User: What surface does this nanobody cover on its target, a phage gp6-like head-tail connector protein?

Target: MDEHKLLKPFKERMRVFHDLDDDNLSLILKSSESALKGLLGFDLMDYESGKELIMERSRYVFNDCLELFYDSFKNEIARLAIEEMEREYESKNDSTI

Starting binder: QVQLVESGGALVQPGGSLRLSCAASGFTISKSVMRWYRQAPGKEREWVAGIRLTIDVTSYEDSVKGRFTISRDDARNTVYLQMNSLKPEDTAVYYCAKTEYRSSRGIYLYWGQGTQVTVSS

In silico complex, binder last:
Amino acid sequence: MDEHKLLKPFKERMRVFHDLDDDNLSLILKSSESALKGLLGFDLMDYESGKELIMERSRYVFNDCLELFYDSFKNEIARLAIEEMEREYESKNDSTI
Amino acid sequence: QVQLVESGGALVQPGGSLRLSCAASGFTISKSVMRWYRQAPGKEREWVAGIRLTIDVTSYEDSVKGRFTISRDDARNTVYLQMNSLKPEDTAVYYCAKTEYRSSRGIYLYWGQGTQVTVSS
Repeated sequence: MDEHKLLKPFKERMRVFHDLDDDNLSLILKSSESALKGLLGFDLMDYESGKELIMERSRYVFNDCLELFYDSFKNEIARLAIEEMEREYESKNDSTI
Repeated sequence: QVQLVESGGALVQPGGSLRLSCAASGFTISKSVMRWYRQAPGKEREWVAGIRLTIDVTSYEDSVKGRFTISRDDARNTVYLQMNSLKPEDTAVYYCAKTEYRSSRGIYLYWGQGTQVTVSS
């Protein structure tokens, strides 16, 4: 199973010092990345605040508290969405075609 | 085929109000990022406002904050720009745009044809 790029920092946050759950933790991280990308429509791994949200959603999943994540982080999600809209404004003159 | 049709542009006095509409077809706005731009004579097109419809989050260029409000009507597949306290500096052709993301950090915009807003005494 491919290890998620955030696995190491996520394990540090969770204080998991063994490798026994690496596949499960990577699966949770992949699920969180996919769910947040579905909600926001862009790749969160391109943003430090996006990586933070992936790890925090994954922590809520791991602790069986997912229903609380979105209300708890709605302002952080909104700030990331705004950051992305304003960053794209700065780069909209990039002609890709 | 993505199409955007702006309407509602008019001549108004300073301090007046207008509501612009952007009717979309060829896609569903509810999962999109929709943006308003404007272009004054002799100037580059500039971003005015955006809405991320999945989470209903809006952002505005500093000079229009508090005066302009972007909103949506999913049933009509339409976004709006409510413009209050209009100033002569707001005179421009206003464009609606649909955002398409690329794998790089670049974006592609599908543009409407524009609607003229003129603020003058």

Expert: It covers a mostly helical patch where hydrophobic side chains lie beside glutamates. Every structure and binding outcome here comes from computation, not experiment.

With each chain numbered sequentially, the binder's CDR2 loop sets Thr54 and Ile55 at target Leu39, Arg52 between target Leu40 and Glu84, and Val57 and Ser59 against target Ile82. In CDR1, Val33 and Arg35 meet target Met85, while Tyr101 in CDR3 rests on target Phe42 and Glu84.

User: Good or bad for binding: editing the binder's Gly50 to Gln, Thr58 to Trp, Ser59 to Gly and Tyr101 to His?

Expert: Bad, by a large predicted margin, and no reliable pose emerges. Binder Ser59 and Tyr101 hydrogen-bond to target Glu86 and Glu84 respectively, so replacing them may be costly, though the four edits cannot be separated. The start remains the parent sequence, which only an improvement replaces.

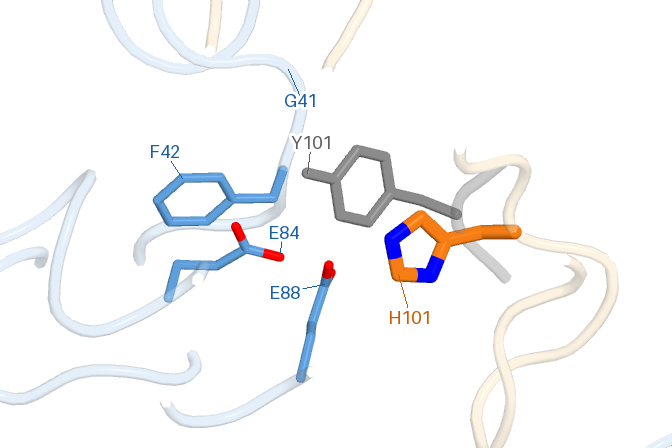
Tyr101 to His on the earlier pose, with the old side chain gray, the new one orange, and target residues including Phe42 and Glu84 blue. Dashes in these pictures mark polar contacts in a single prediction; only those that persist from model to model count as bonds in the text.

User: Would Arg35 to Val strengthen how the binder grips the target?

Expert: No, predicted binding stays roughly where it was. Arginine's hydrogen bond to the target's Met85 backbone gives way to valine packing on target Tyr89. The binder shifts, gaining contacts around that tyrosine but losing those of its own Tyr101, perhaps an even trade. The edit is not kept.

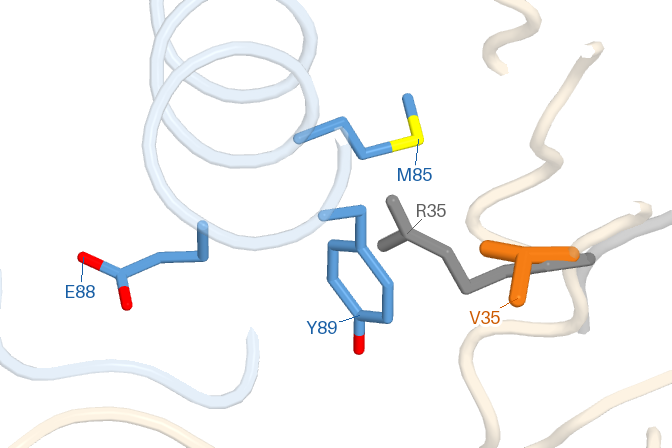
Arg35 to Val, with target Met85, Glu88 and Tyr89.

User: Does Val33 to Ile with Ile107 to Arg strengthen binding?

Expert: No, predicted binding gets weaker. In the parent sequence, Val33 lies against target Met85, and Ile107 in CDR3 grazes target Lys92. The variant has no trustworthy pose, so contacts cannot explain the loss.

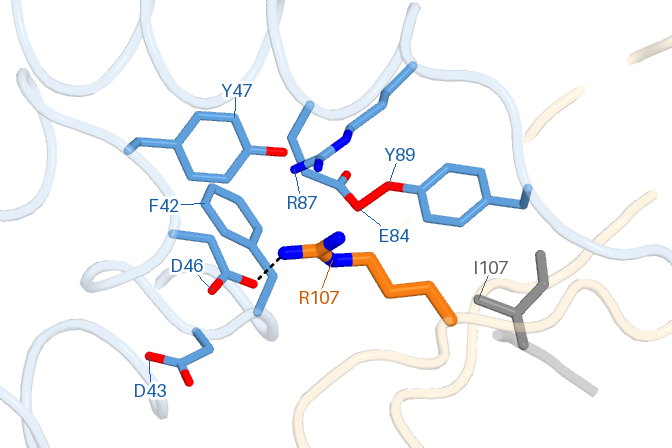
Ile107 to Arg, with target Asp46, Arg87 and Tyr89.

User: Good or bad for binding: Arg52 to Asn with Ile107 to Arg?

Expert: Good, the predictions say. Binder Asn52 keeps the hydrogen bond to the target's Leu40 backbone, giving up arginine's packing and its salt bridge to target Glu84. In a shifted pose, binder Arg107 pairs with target Asp46, makes a backbone hydrogen bond with Glu90, and lies against Tyr89 and, despite the like charge, Arg87. Neither edit earns the credit alone, and both enter the parent sequence.

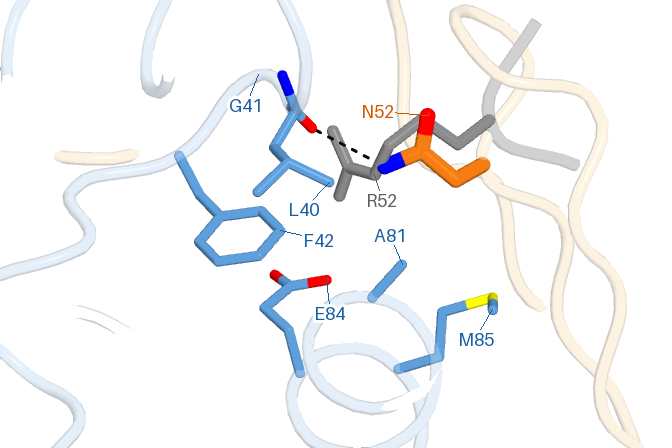
Arg52 to Asn, with target Leu40, Phe42 and Glu84.

User: Would Thr58 to Phe strengthen the grip?

Expert: No, it weakens the modelled grip. Either side chain at this CDR2 position only brushes target Ile82 and Met85, and binder Val57 gains contact with target Ala81, so the contacts leave the decline unexplained.

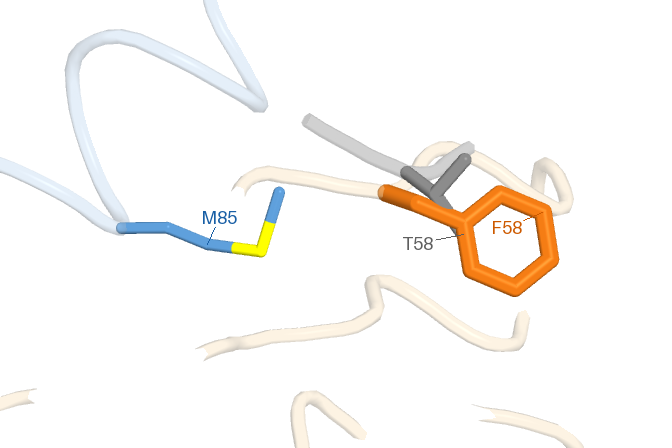
Thr58 to Phe, with target Met85.

User: Does combining Arg35 to Ala, Arg105 to Ser, Arg107 to Thr and Leu109 to Ile strengthen binding?

Expert: No, computed binding gets far weaker, with no dependable pose. This step removes the binder's salt bridges from Arg35 to target Glu84 and from Arg105 and Arg107 to target Asp46. Losing so much charge pairing is a plausible cause.

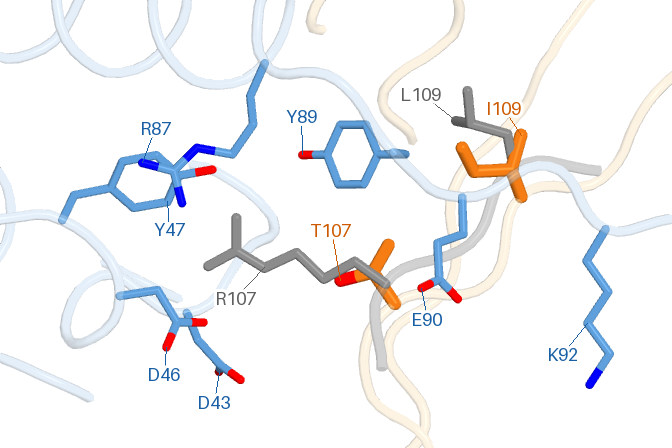
Arg107 to Thr and Leu109 to Ile on the earlier pose, with target Asp46, Tyr89 and Glu90.

User: Good or bad for binding: Thr99 to Val?

Expert: Bad, as predicted binding falls. This CDR3 threonine rests on target Tyr89, whereas valine only skims target Glu84, and binder Arg107 loses its bridge to target Asp46. The two side chains are similar in size, which suggests the hydroxyl matters here.

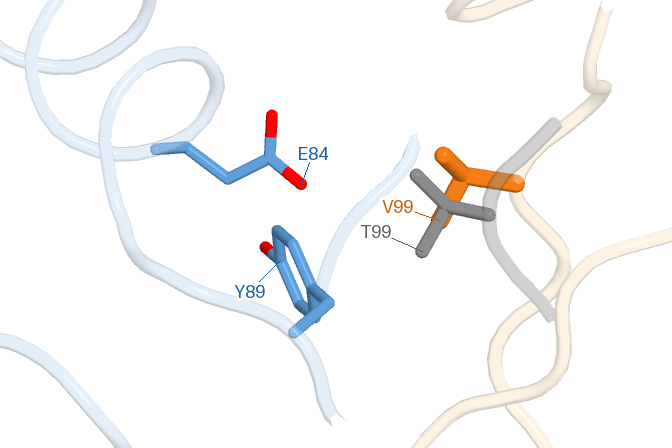
Thr99 to Val, with target Glu84 and Tyr89.

User: Would Thr58 to Arg, Ser59 to Glu, Arg107 to His and Tyr108 to Arg strengthen the grip?

Expert: No, they greatly weaken the predicted grip and leave the pose uncertain. Binder Glu59 would put a negative charge beside target Glu86, serine's hydrogen-bond partner. Losing binder Arg107's salt bridge and Tyr108's packing against target Glu90 and Lys92 may also contribute.

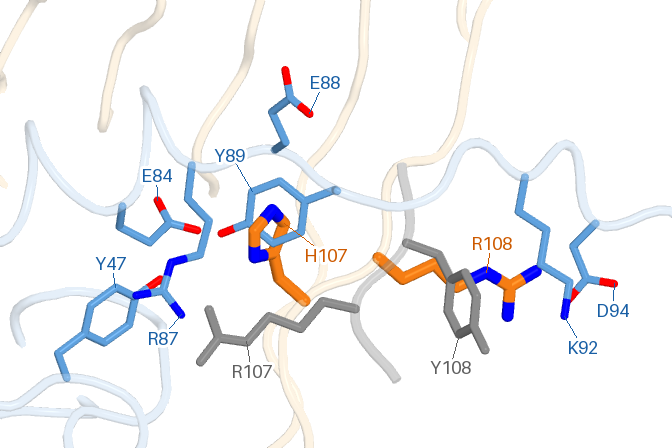
Arg107 to His and Tyr108 to Arg on the earlier pose, with target Arg87, Tyr89 and Lys92.

User: Does the set Arg35 to Trp, Ile51 to Met, Thr99 to Ala and Tyr108 to Asp strengthen binding?

Expert: No, expected binding gets much weaker, without a convincing pose. Tryptophan cannot replace Arg35's salt bridge to target Glu84, and aspartate brings like charge toward target Glu90. Either could hurt, but neither is isolated.

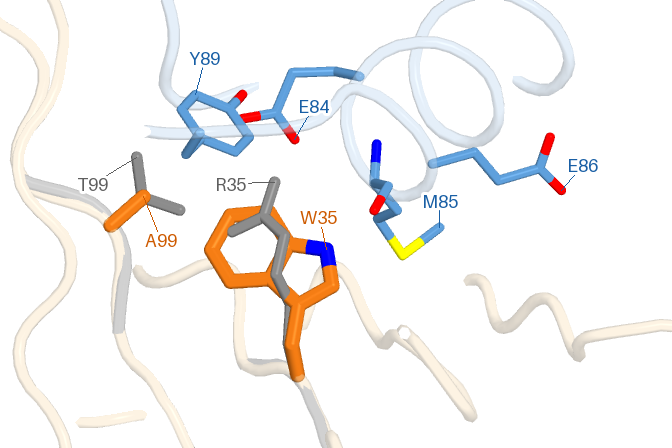
Arg35 to Trp and Thr99 to Ala on the earlier pose, with target Glu84, Met85 and Tyr89.

User: Good or bad for binding: Val57 to Trp?

Expert: Very bad in the prediction, which cannot place the binder reliably. Valine nestles against target Ala78 and Ile82, where a bulky indole ring probably lacks room.

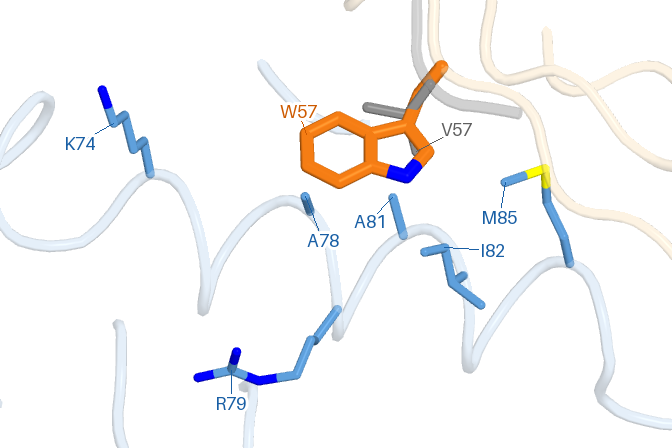
Val57 to Trp on the earlier pose, with target Ala78 and Ile82.

User: Would Val57 to Ile strengthen the grip?

Expert: No, it weakens the computed grip. Isoleucine keeps valine's contact with target Ile82 but loses Ala78, suggesting that even one extra carbon disturbs the fit against this helix.

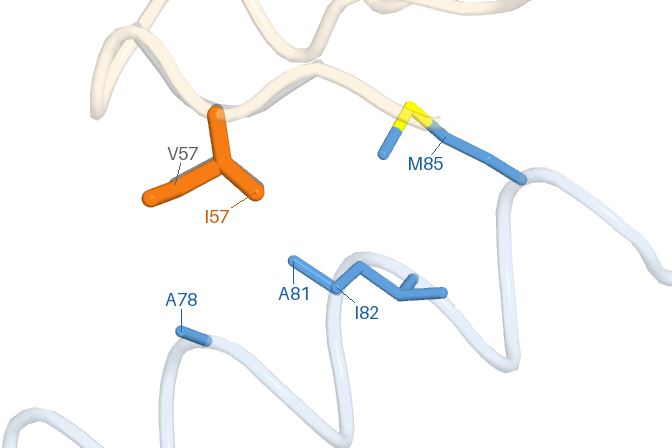
Val57 to Ile, with target Ala78, Ala81 and Ile82.

User: Does Leu109 to Trp strengthen binding?

Expert: No, modelled binding gets weaker. Both residues touch target Tyr89, but leucine's backbone hydrogen bonds with target Glu90 and Lys92 disappear. The larger ring may displace CDR3: the pose shifts and, despite some new contacts, binder Arg35 and Thr99 leave target Tyr89.

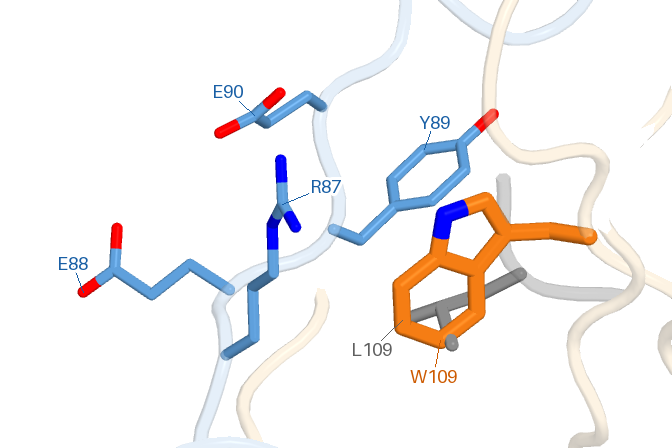
Leu109 to Trp, with target Tyr89 and Glu90.

User: Good or bad for binding: Ile55 to Gln with Tyr110 to Arg?

Expert: Bad, with a steep predicted drop and no settled pose. In the parent sequence, Ile55 leans on target Leu39 and Tyr110 on target Asp94. Polar glutamine may suit that leucine poorly, though either edit could be responsible.

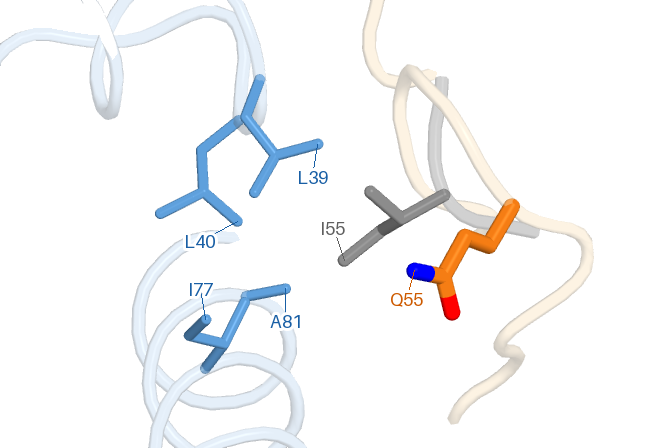
Ile55 to Gln on the earlier pose, with target Leu39, Leu40 and Ile77.

User: Would Arg35 to Trp, Gly50 to Ser, Thr99 to His and Tyr101 to Thr strengthen the grip?

Expert: No, the expected grip is far weaker, and the pose is unresolved. Threonine is probably too short to copy Tyr101's contacts with target Phe42 and Glu84. This step also replaces binder Arg35 and Thr99, both against target Tyr89, so the cause may be shared.

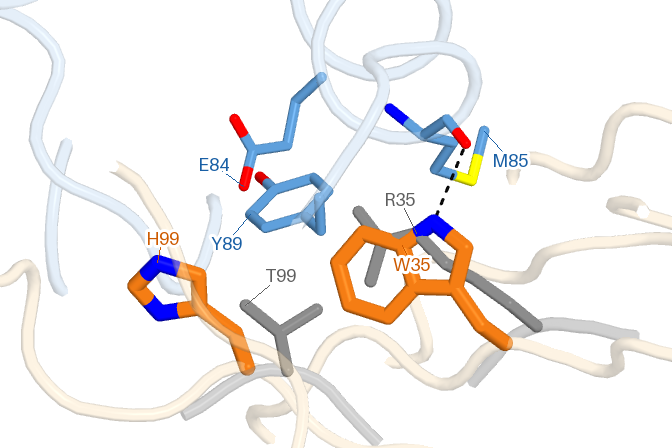
Arg35 to Trp and Thr99 to His, with target Glu84, Met85 and Tyr89.

User: Does combining Ile55 to Thr, Thr99 to Val, Tyr101 to Ile and Arg102 to Lys strengthen binding?

Expert: No, predicted binding gets far weaker, with no credible pose. Thr99 to Val is already unfavorable alone. Shrinking binder Ile55 beside target Leu39 and removing Tyr101's hydrogen bond to target Glu84 may add to that, while lysine retains the positive charge near target Lys92.

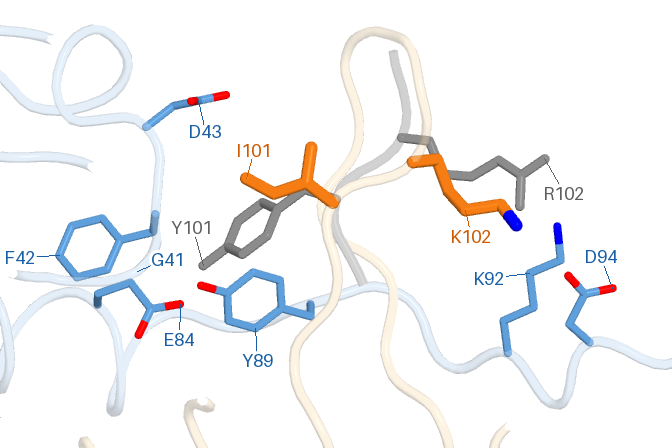
Tyr101 to Ile and Arg102 to Lys on the earlier pose, with target Phe42, Glu84 and Lys92.

User: Good or bad for binding: Ser59 to Ile?

Expert: Very bad, by the computation, which finds no firm pose. Serine fits against target Ile82 and hydrogen-bonds to target Glu86. Isoleucine lacks the hydroxyl and may also crowd the helix.

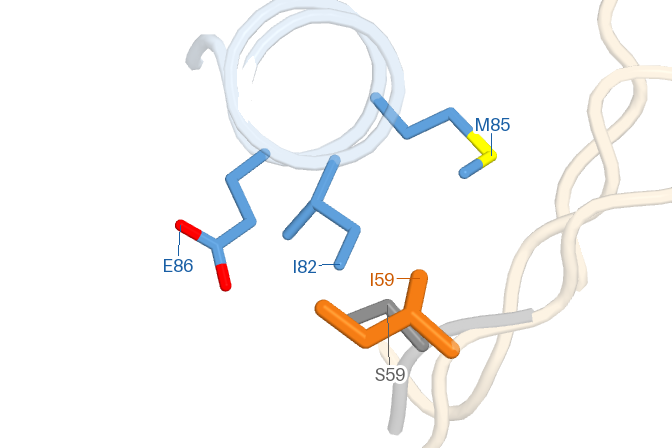
Ser59 to Ile, with target Ile82, Met85 and Glu86.

User: Would Lys31 to Thr, Val33 to Ile, Arg102 to Ser and Leu109 to Ile strengthen the grip?

Expert: Yes, they strengthen predicted binding. The pose shifts, and binder residue 33 moves from target Met85 to Glu84. Binder Ile109 gives up leucine's packing and backbone bonds, just grazing target Ser95, while residue 31 has no stable contact either way. Replacing Arg102 removes a like charge near target Lys92, which may help, although no edit is isolated. All four join the parent sequence.

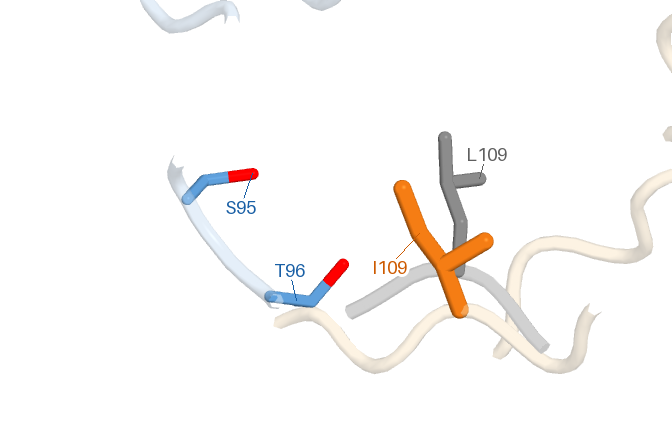
Leu109 to Ile, with the old binder laid onto the new pose and target Ser95 and Thr96 drawn.

User: Does Ile109 to Asp strengthen binding?

Expert: Yes, it strengthens modelled binding. Isoleucine hardly reaches target Ser95, and aspartate has no lasting target contact, so the benefit seems indirect. The binder shifts so that its Ile33 meets target Gly41 and its framework Tyr37 packs against and hydrogen-bonds to target Glu88. The edit carries forward.

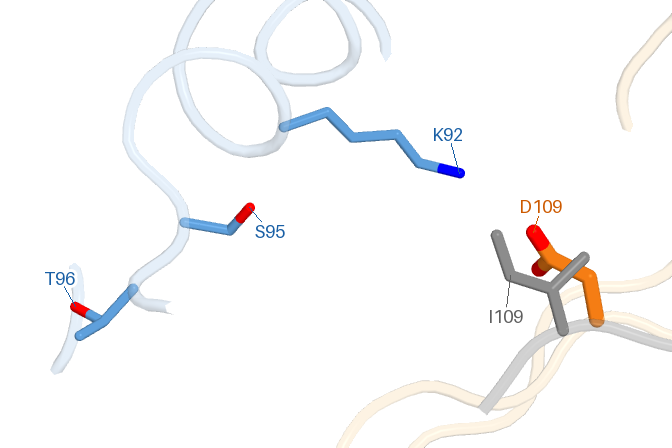
Ile109 to Asp, with target Lys92, Ser95 and Thr96.

User: Good or bad for binding: Thr54 to Asn with Thr58 to Trp?

Expert: Bad, according to the prediction. Binder residue 54 still rests on target Leu39, and residue 58 still only brushes target Ile82 and Met85. The pose moves, however, and binder Tyr37 loses its hydrogen bond to target Glu88, a possible cause. The parent sequence stands.

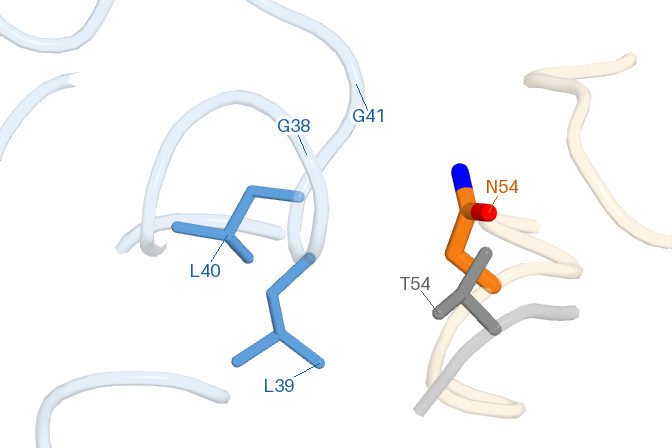
Thr54 to Asn, with target Leu39, Leu40 and Gly41.

User: Which design comes out best overall?

Expert: The one carrying Lys31 to Thr, Val33 to Ile, Arg52 to Asn, Arg102 to Ser, Ile107 to Arg and Leu109 to Asp. Its interface is confidently modelled, and its predicted binding is far better than at the start.

Final binder: QVQLVESGGALVQPGGSLRLSCAASGFTISTSIMRWYRQAPGKEREWVAGINLTIDVTSYEDSVKGRFTISRDDARNTVYLQMNSLKPEDTAVYYCAKTEYSSSRGRYDYWGQGTQVTVSS

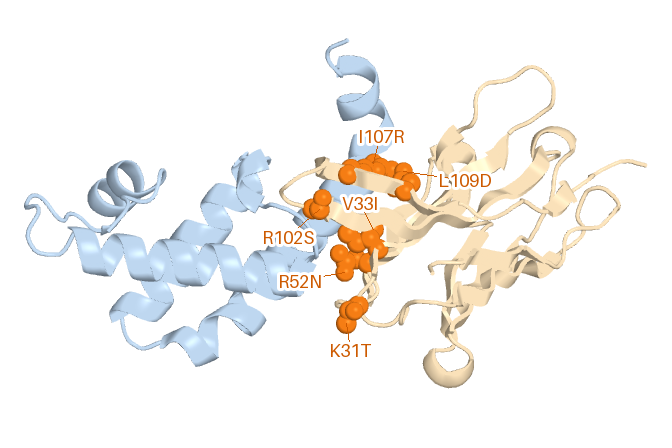
The whole final complex, with the target pale blue, the binder pale orange and side chains that differ from the start as orange spheres.

User: What does this target want from a binder?

Expert: The predictions favor a closely fitted CDR2. That means binder Thr54 and hydrophobic Ile55 on target Leu39, Asn52 bonding to the target's Leu40 backbone, compact Val57 against target Ala78 and Ile82, and the small Ser59 offering a hydroxyl to target Glu86.

They also favor charged and hydrogen-bonding partners for the other glutamates: binder Arg35 and Tyr101 for target Glu84, and binder Arg107 and Tyr37 for target Glu88, although valine at 35 does about as well in the starting design. Aromatic rings add packing, with binder Tyr101 on target Phe42 and framework Trp47 across target Met85 and Tyr89. Binder position 109 does better as aspartate than isoleucine, apparently through the pose.

The predictions disfavor extra bulk at binder positions 57 and 59, aromatic rings at 58 and 109, valine at 99, and combined edits that strip away partners for the target's acidic residues.